# Editing a minibinder against an Enterococcus DUF1033 protein

The target is a DUF1033 family protein from an unclassified Enterococcus.

Target sequence: MMYQVIEMYGDNEPWWFFEGWKDDIIDSHQFNNLADALLFYNRKLLELKSTHEIHKEHVGYLNAFWDHDDDRWCEECEDFLQQYFGLLLLKDGQVINLISNDNAPGLIANSKKYRCCKINYENNAQ

Starting binder sequence: QSEEEAIREVVDRARDRLIAAGLHPDFNPKALRRQVRRESELISLIRGGEIARAVDVLYERYLRNQ

Co-folded model of the target and the binder:
Amino acid sequence: MMYQVIEMYGDNEPWWFFEGWKDDIIDSHQFNNLADALLFYNRKLLELKSTHEIHKEHVGYLNAFWDHDDDRWCEECEDFLQQYFGLLLLKDGQVINLISNDNAPGLIANSKKYRCCKINYENNAQ
Amino acid sequence: QSEEEAIREVVDRARDRLIAAGLHPDFNPKALRRQVRRESELISLIRGGEIARAVDVLYERYLRNQ
């Protein structure tokens, strides 16, 4: 059983997992159990929340942090791209699904599953 | 329809579906178009004219980690 706490920096929020997403990893720590991984993850989460202007989280221990003035010129886009710090907790390389039932989330209109905490907020009690 | 117009359509439609689902996507559409262009599954679908399928794939990728 391998748990990883991953920090990222790049052009995308961490939840897309586009091809080559691992190229944006700037730090990674491995743990043999969830409790140790969560202790490290929660400490990093508080640190990143305190050092960045904006924070957004998705279900499954996926977080983006950014600052308005942190952008880079993208020649292909002909625009400046917002840069994102990411914090992830993975189990065996996979997102941890907090809603573990037999129903696929995308096939059932469960509006509570799709309401996202999309704004910068202090407490992540979700 | 040009490839660039198709990429824009896929991104815009996926974003619209996310908003309609009650989500608040913050991503820059230009950044997402760049990533779609580089994503082999998505660009293959787009080049094959399977626009609605590409929208589904992109939408589900965001939703899966919601």

All structures and binding changes here are computed, and none is confirmed by measurement.

## Candidate 1: R34K

Binder Arg34, in helix 2, forms a salt bridge with target Asp11 and lies against target Glu76 and Cys77, near the like-charged target Arg72. In silico, R34K should raise affinity over the starting design, and this candidate becomes the incumbent.

Lysine keeps the same partners, but the binder shifts. Its Asp26 backbone gains a hydrogen bond to target Tyr84, its Asn28 bonds to the backbone of target Phe80, and its Asn65 leaves target Phe17. The benefit may come from this reseating around a slimmer cation.

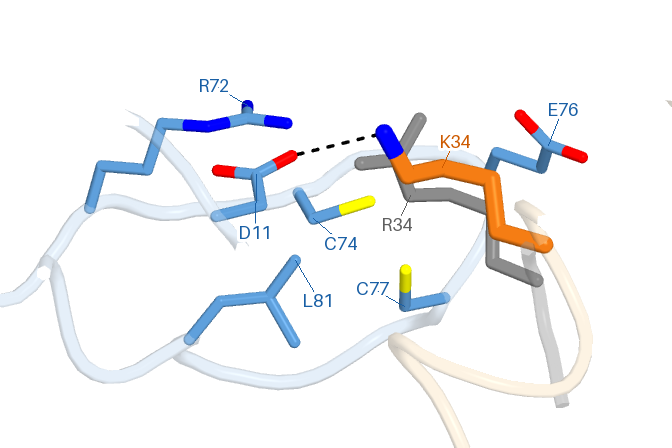
R34K near target Asp11, Arg72, Glu76 and Cys77, with the old side chain gray, the new one orange and target residues blue. Only one of the repeated predictions is pictured each time, with dashes for its possible hydrogen bonds; the text follows the consensus of the predictions, so the two can differ.

## Candidate 2: L58G

Binder Leu58, in helix 4, rests on target Trp16 and Phe18. Note on L58G: predicted binding goes down sharply, and the incumbent stays.

No reliable binding arrangement emerges. Glycine removes the hydrocarbon covering these rings and tends to destabilize helices, either of which could explain the loss.

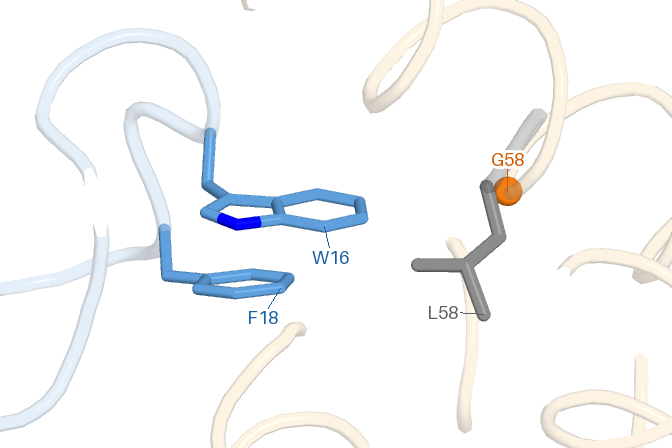
L58G laid onto the incumbent's pose, beside target Trp16 and Phe18.

## Candidate 3: L23F and K30A

The binder's loop residue Leu23 has no persistent target partner in the incumbent, while its Lys30, in helix 2, leans on target Asp79. Introduce L23F with K30A and what you get is an improvement in predicted binding. Both edits join R34K in the incumbent.

Phe23 also lacks a lasting contact, and Ala30 only grazes target Cys77, Asp79 and Leu81. Binder Gln35 moves off target Asn12. A small, helix-favoring residue may suit position 30, but neither edit can be credited alone.

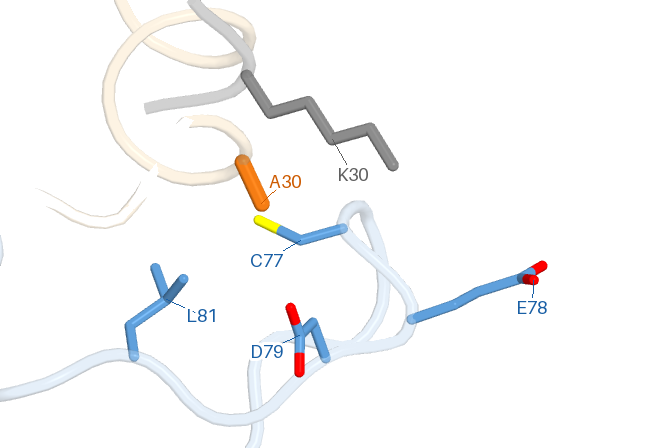
K30A beside target Cys77, Glu78, Asp79 and Leu81.

## Candidate 4: Y62K

Binder Tyr62, in helix 4, nestles against target Trp15, Trp16 and His58 and hydrogen-bonds to target Lys56. In silico, Y62K should lower affinity greatly, so it is dropped.

The binder can no longer be placed with confidence. Lysine probably fails to replace the broad ring surface, and it would bring a positive charge toward target Lys56.

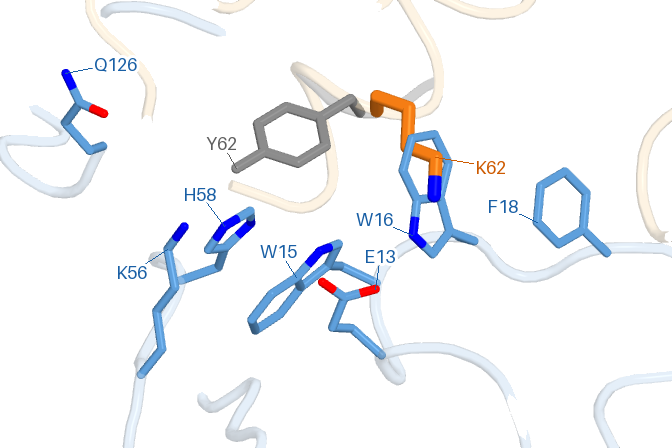
Y62K laid onto the incumbent's pose, among target Trp15, Trp16, Lys56 and His58.

## Candidate 5: A31L and E39F

Binder Ala31, in helix 2, touches target Leu81. The binder's loop residue Glu39 lies against target Phe18 and Glu19, hydrogen-bonding to the latter's backbone despite their like charges. Note on A31L with E39F: modelled binding falls steeply, and neither is kept.

Leu31 meets target Asp11, Asn12 and Phe18 instead of Leu81, and Phe39 touches target Glu19 without the hydrogen bond. The binder shifts, gaining some contacts but losing its backbone bonds to target Lys56 and Tyr84. Bulk at 31, the missing acceptor at 39, or both may be responsible.

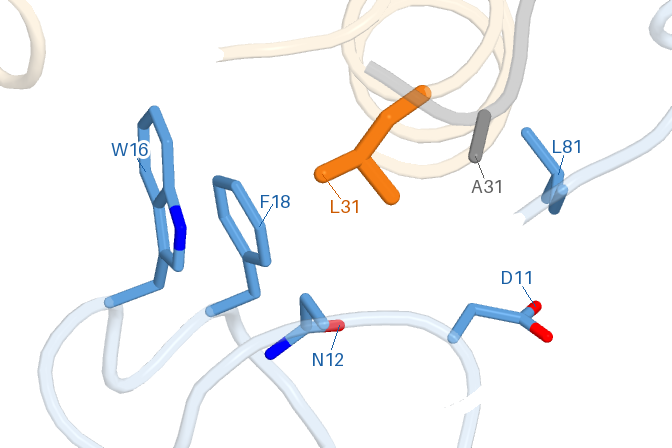
A31L among target Asp11, Asn12, Trp16, Phe18 and Leu81.

## Candidate 6: A30V

Binder Ala30 sits at the edge of contact with target Cys77, Asp79 and Leu81. Introduce A30V and the prediction is a large decline in binding. Alanine stays.

Valine presses against those same residues, while binder Arg37 loses its salt bridge to target Glu76 and binder Gln66 leaves target His58. Closer contact need not help: a beta-branched side chain may crowd this spot, and it suits a helix less well.

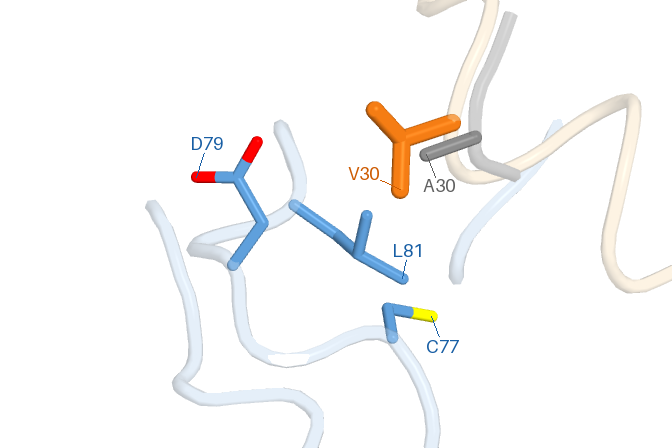
A30V beside target Cys77, Asp79 and Leu81.

## Candidate 7: A30S

This edit adds a hydroxyl to binder Ala30, where it skims target Cys77, Asp79 and Leu81. In silico, A30S should not appreciably alter affinity, and the incumbent stands.

Serine touches and hydrogen-bonds to target Asp79. The binder shifts, however, parting its Asn65 from target Leu62 and its Gln66 from target His58. Gains and losses may cancel, and a small side chain appears to be tolerated whether polar or not.

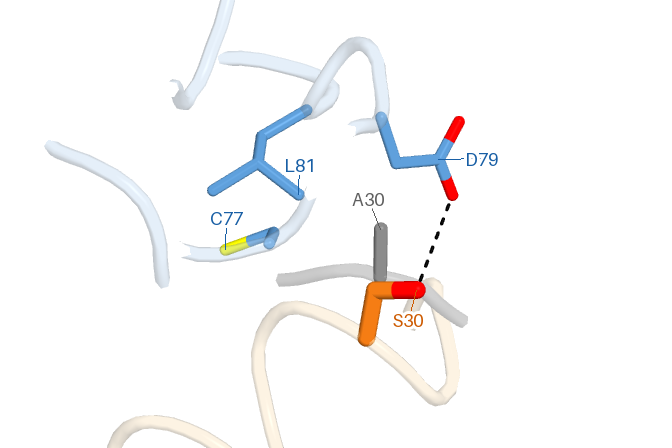
A30S beside target Cys77, Asp79 and Leu81.

## Candidate 8: E39D

Binder Glu39 lies along target Phe18 and Glu19 and bonds to the Glu19 backbone. Note on E39D: computed binding goes down, so glutamate remains.

Aspartate retains the hydrogen bond and the Phe18 contact but no longer rests against target Glu19. Being one methylene shorter, it seems to give up useful surface while still suffering the charge repulsion.

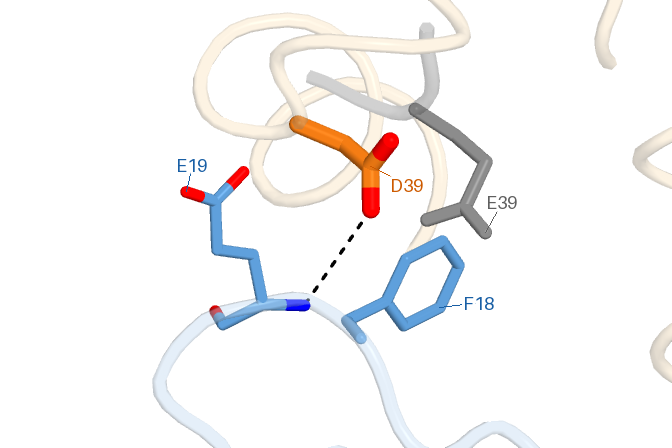
E39D beside target Phe18 and Glu19.

## Candidate 9: Q66Y

Gln66, the binder's C-terminal residue, touches target His58 and Val59. Introduce Q66Y and what you get is a decline in expected binding. The edit is discarded.

Tyrosine keeps target His58 and trades Val59 for Arg115. That exchange does not obviously explain the loss.

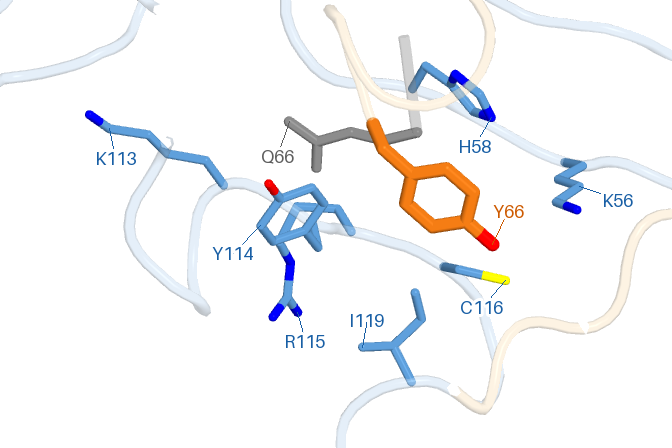
Q66Y near target Lys56, His58, Tyr114 and Arg115.

## Candidate 10: F23L and E39D

Binder Phe23, which has no regular target partner, reverts to leucine, while binder Glu39, against target Phe18 and Glu19, is shortened again. In silico, F23L with E39D should lower affinity, and the incumbent holds.

Leu23 finds no lasting partner, and Asp39 again loses its fit against target Glu19. Binder Gln35 gains a hydrogen bond to target Asn12, while binder Arg61 leaves target Trp16. Since E39D is unfavorable alone, this says little about position 23.

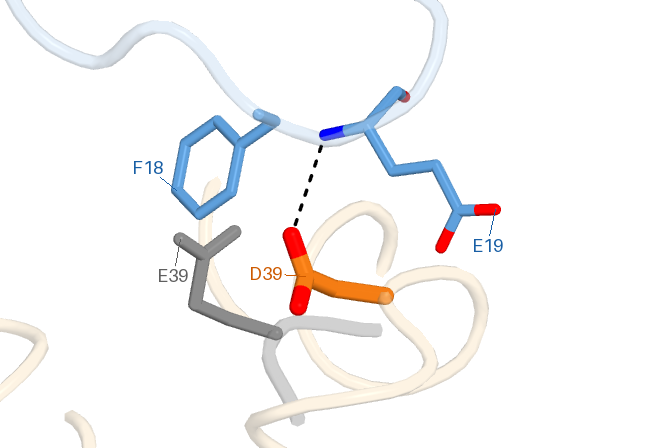
The E39D edit of this pair, beside target Phe18 and Glu19.

## Candidate 11: D26N

The binder's loop residue Asp26 forms a salt bridge with target Lys56, touches target Trp66 and bonds through its backbone to target Tyr84. Note on D26N: predicted binding goes down, and aspartate is retained.

Asparagine keeps every partner, but the salt bridge becomes an ordinary hydrogen bond. Because the side chains are so similar in shape, the negative charge is probably what matters.

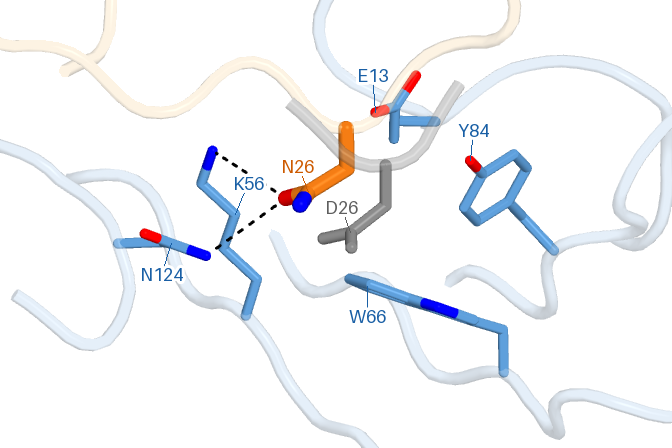
D26N near target Lys56, Trp66 and Tyr84.

## Candidate 12: L32I

Binder Leu32, in helix 2, sits against target Trp16 and Phe18. Introduce L32I and the computed result is an improvement in binding. The edit enters the incumbent.

Isoleucine contacts the same rings, and nearby binder Gln35 gains a hydrogen bond to target Asn12. Moving the branch point may refine the hydrophobic fit and help that neighbor line up.

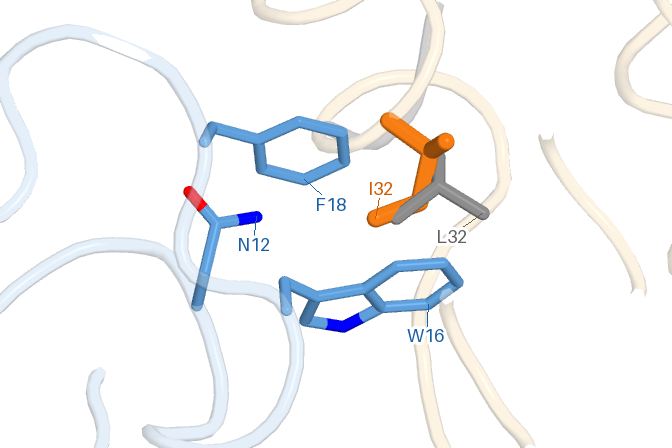
L32I beside target Asn12, Trp16 and Phe18.

## Candidate 13: R38M

Binder Arg38, in helix 2, forms a salt bridge with target Glu76. In silico, R38M should leave affinity about the same, and it is not adopted.

Methionine merely brushes target Glu19. Binder Arg37 also loses its bridge to target Glu76, while binder Arg64 gains contact with target Phe17. These bridges may contribute little, as is common where water competes for the charges, or the new contact may compensate.

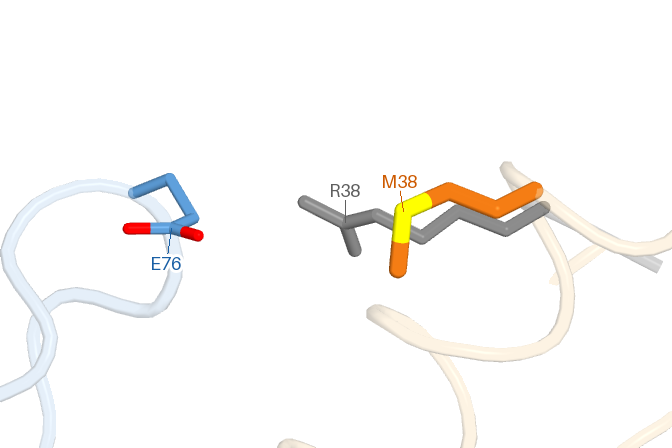
R38M with target Glu76.

## Candidate 14: P25T and R64Q

The binder's loop residue Pro25 just reaches target Lys56, and its Arg64, in helix 4, lightly touches target Leu98. Note on P25T with R64Q: modelled binding goes down, and both are set aside.

Thr25 has no stable partner, whereas Gln64 meets target Trp15, Phe17 and Leu62 and bonds to the Trp15 backbone. In the shifted complex, binder His24 loses its backbone bond to target Lys56, and binder Asp26 loses its salt bridge and its contact with target Trp66. Proline may hold this loop in shape, although the paired edits leave that unproven.

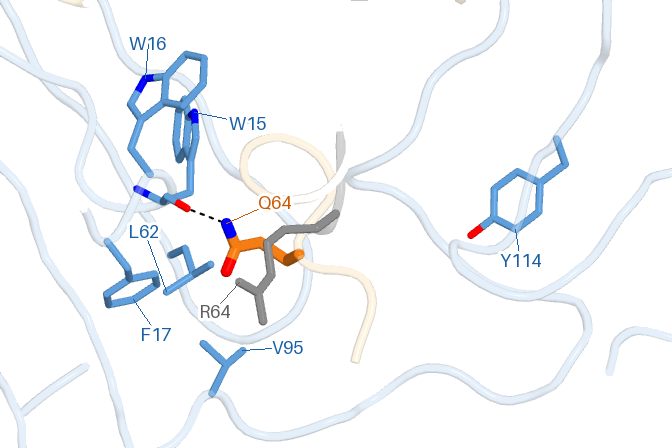
R64Q near target Trp15, Trp16, Phe17 and Leu62.

## Candidate 15: N28E and E39K

The binder's loop residue Asn28 hydrogen-bonds to target Asp79 and the Phe80 backbone, and its Glu39 to the backbone of target Glu19. Introduce N28E with E39K and what you get is a severe decline in predicted binding. The incumbent is unchanged.

No dependable complex is found. Glutamate at 28 would put an acid beside target Asp79, and lysine at 39 cannot accept a hydrogen bond, even though its charge complements target Glu19. Either could be the cause.

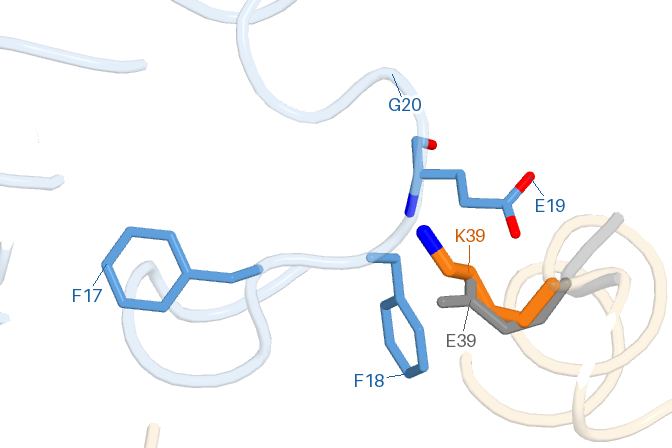
E39K laid onto the incumbent's pose, near target Phe17, Phe18, Glu19 and Gly20.

## Candidate 16: E39D and N65Q

Binder Glu39 engages target Phe18 and Glu19, and Asn65, in the binder's tail, touches target Val95. In silico, E39D with N65Q should lower affinity, so neither is carried forward.

The binder moves, leaving Asp39 with only its repulsive approach to target Glu19, while Gln65 scarcely reaches target Val59 and Asn97. Binder Arg64 picks up target Trp16 and Phe17 as binder Arg61 releases Trp16. E39D could account for the decline, so the effect of N65Q is unclear.

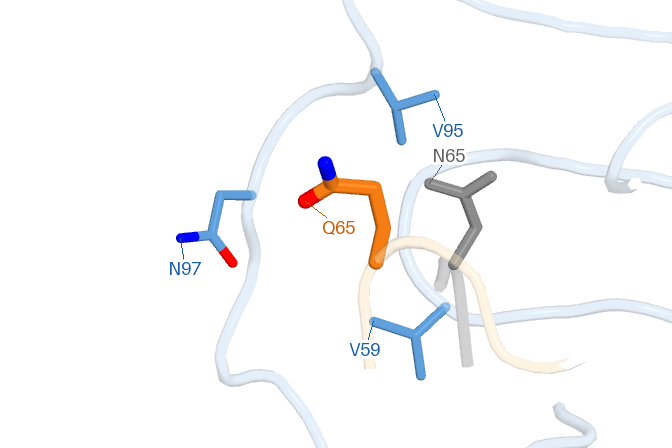
N65Q with the incumbent laid onto the new pose, near target Val59, Val95 and Asn97.

## Candidate 17: Q35N and Y62F

Binder Gln35, in helix 2, bonds to target Asn12 and touches target Phe18. Binder Tyr62 contacts target Trp15, Trp16 and His58 and bonds to target Lys56. Note on Q35N with Y62F: expected binding drops heavily, and the pair is rejected.

Asn35 keeps its partners, but Phe62 retains only target Trp16. The binder shifts and, despite some new contacts, its Leu58 leaves target Trp16 and its His24 loses the bond to target Lys56. The tyrosine hydroxyl may anchor the ring, though a contribution from Q35N cannot be excluded.

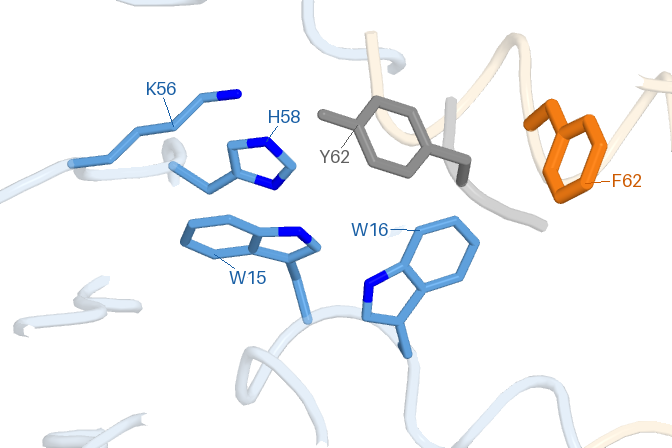
Y62F among target Trp15, Trp16, Lys56 and His58.

## Candidate 18: G22R

Binder Gly22 lies in a loop and makes no sustained contact with the target. Introduce G22R and the model gives a large decline in binding. Glycine stays.

The binder's placement becomes uncertain, and no lost contact at this position explains why. The loop may need backbone angles that favor glycine, or arginine may simply lack room.

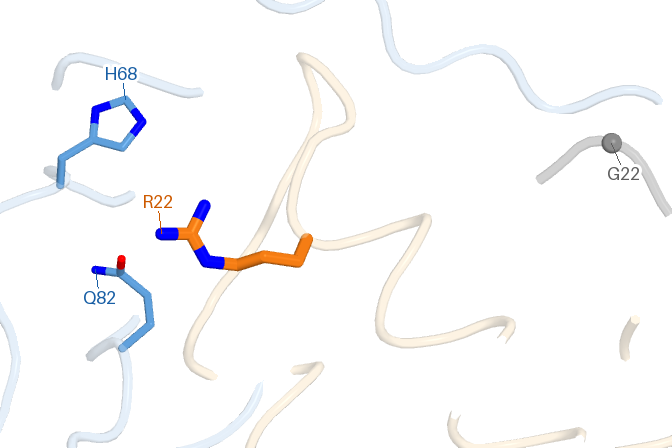
G22R laid onto the incumbent's pose, near target His68 and Gln82.

## The design with L23F, K30A, L32I and R34K

Candidate 12 is the best overall. It is predicted to bind far better than the starting design, with a confidently modelled interface.

Final binder sequence: QSEEEAIREVVDRARDRLIAAGFHPDFNPAAIRKQVRRESELISLIRGGEIARAVDVLYERYLRNQ

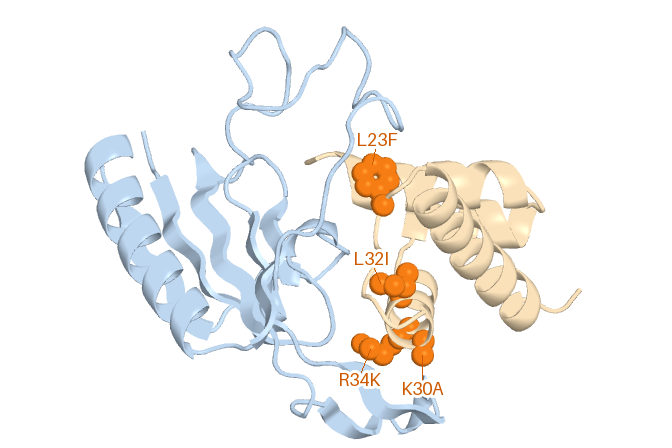
The whole final complex, with the target pale blue, the binder pale orange and side chains that differ from the start as orange spheres.

## What this target wants from a binder

The predictions favor hydrophobic cover for target Trp16 and Phe18. Binder Ile32 and Leu58 meet both rings, with isoleucine preferred to leucine at 32, and binder Phe27, Arg61 and Tyr62 also lie against Trp16. Tyrosine suits position 62 because it offers both an aromatic face and a hydrogen bond to target Lys56.

Around this core, they favor a negative charge at binder position 26 for target Lys56, lysine over arginine at 34 beside target Asp11, and the full reach of glutamate at 39 along target Phe18 and Glu19. Binder His24, Asn28, Gln35 and Ser40 add hydrogen bonds, while the salt bridges to target Glu76 appear replaceable. Binder position 30 does best with alanine or serine.

The predictions argue against valine at binder position 30, stripping the side chain from 58, lysine at 62, tyrosine at 66 and arginine at 22. Binder Pro25 and Ala31 are also prudent to keep, although that evidence comes only from paired edits.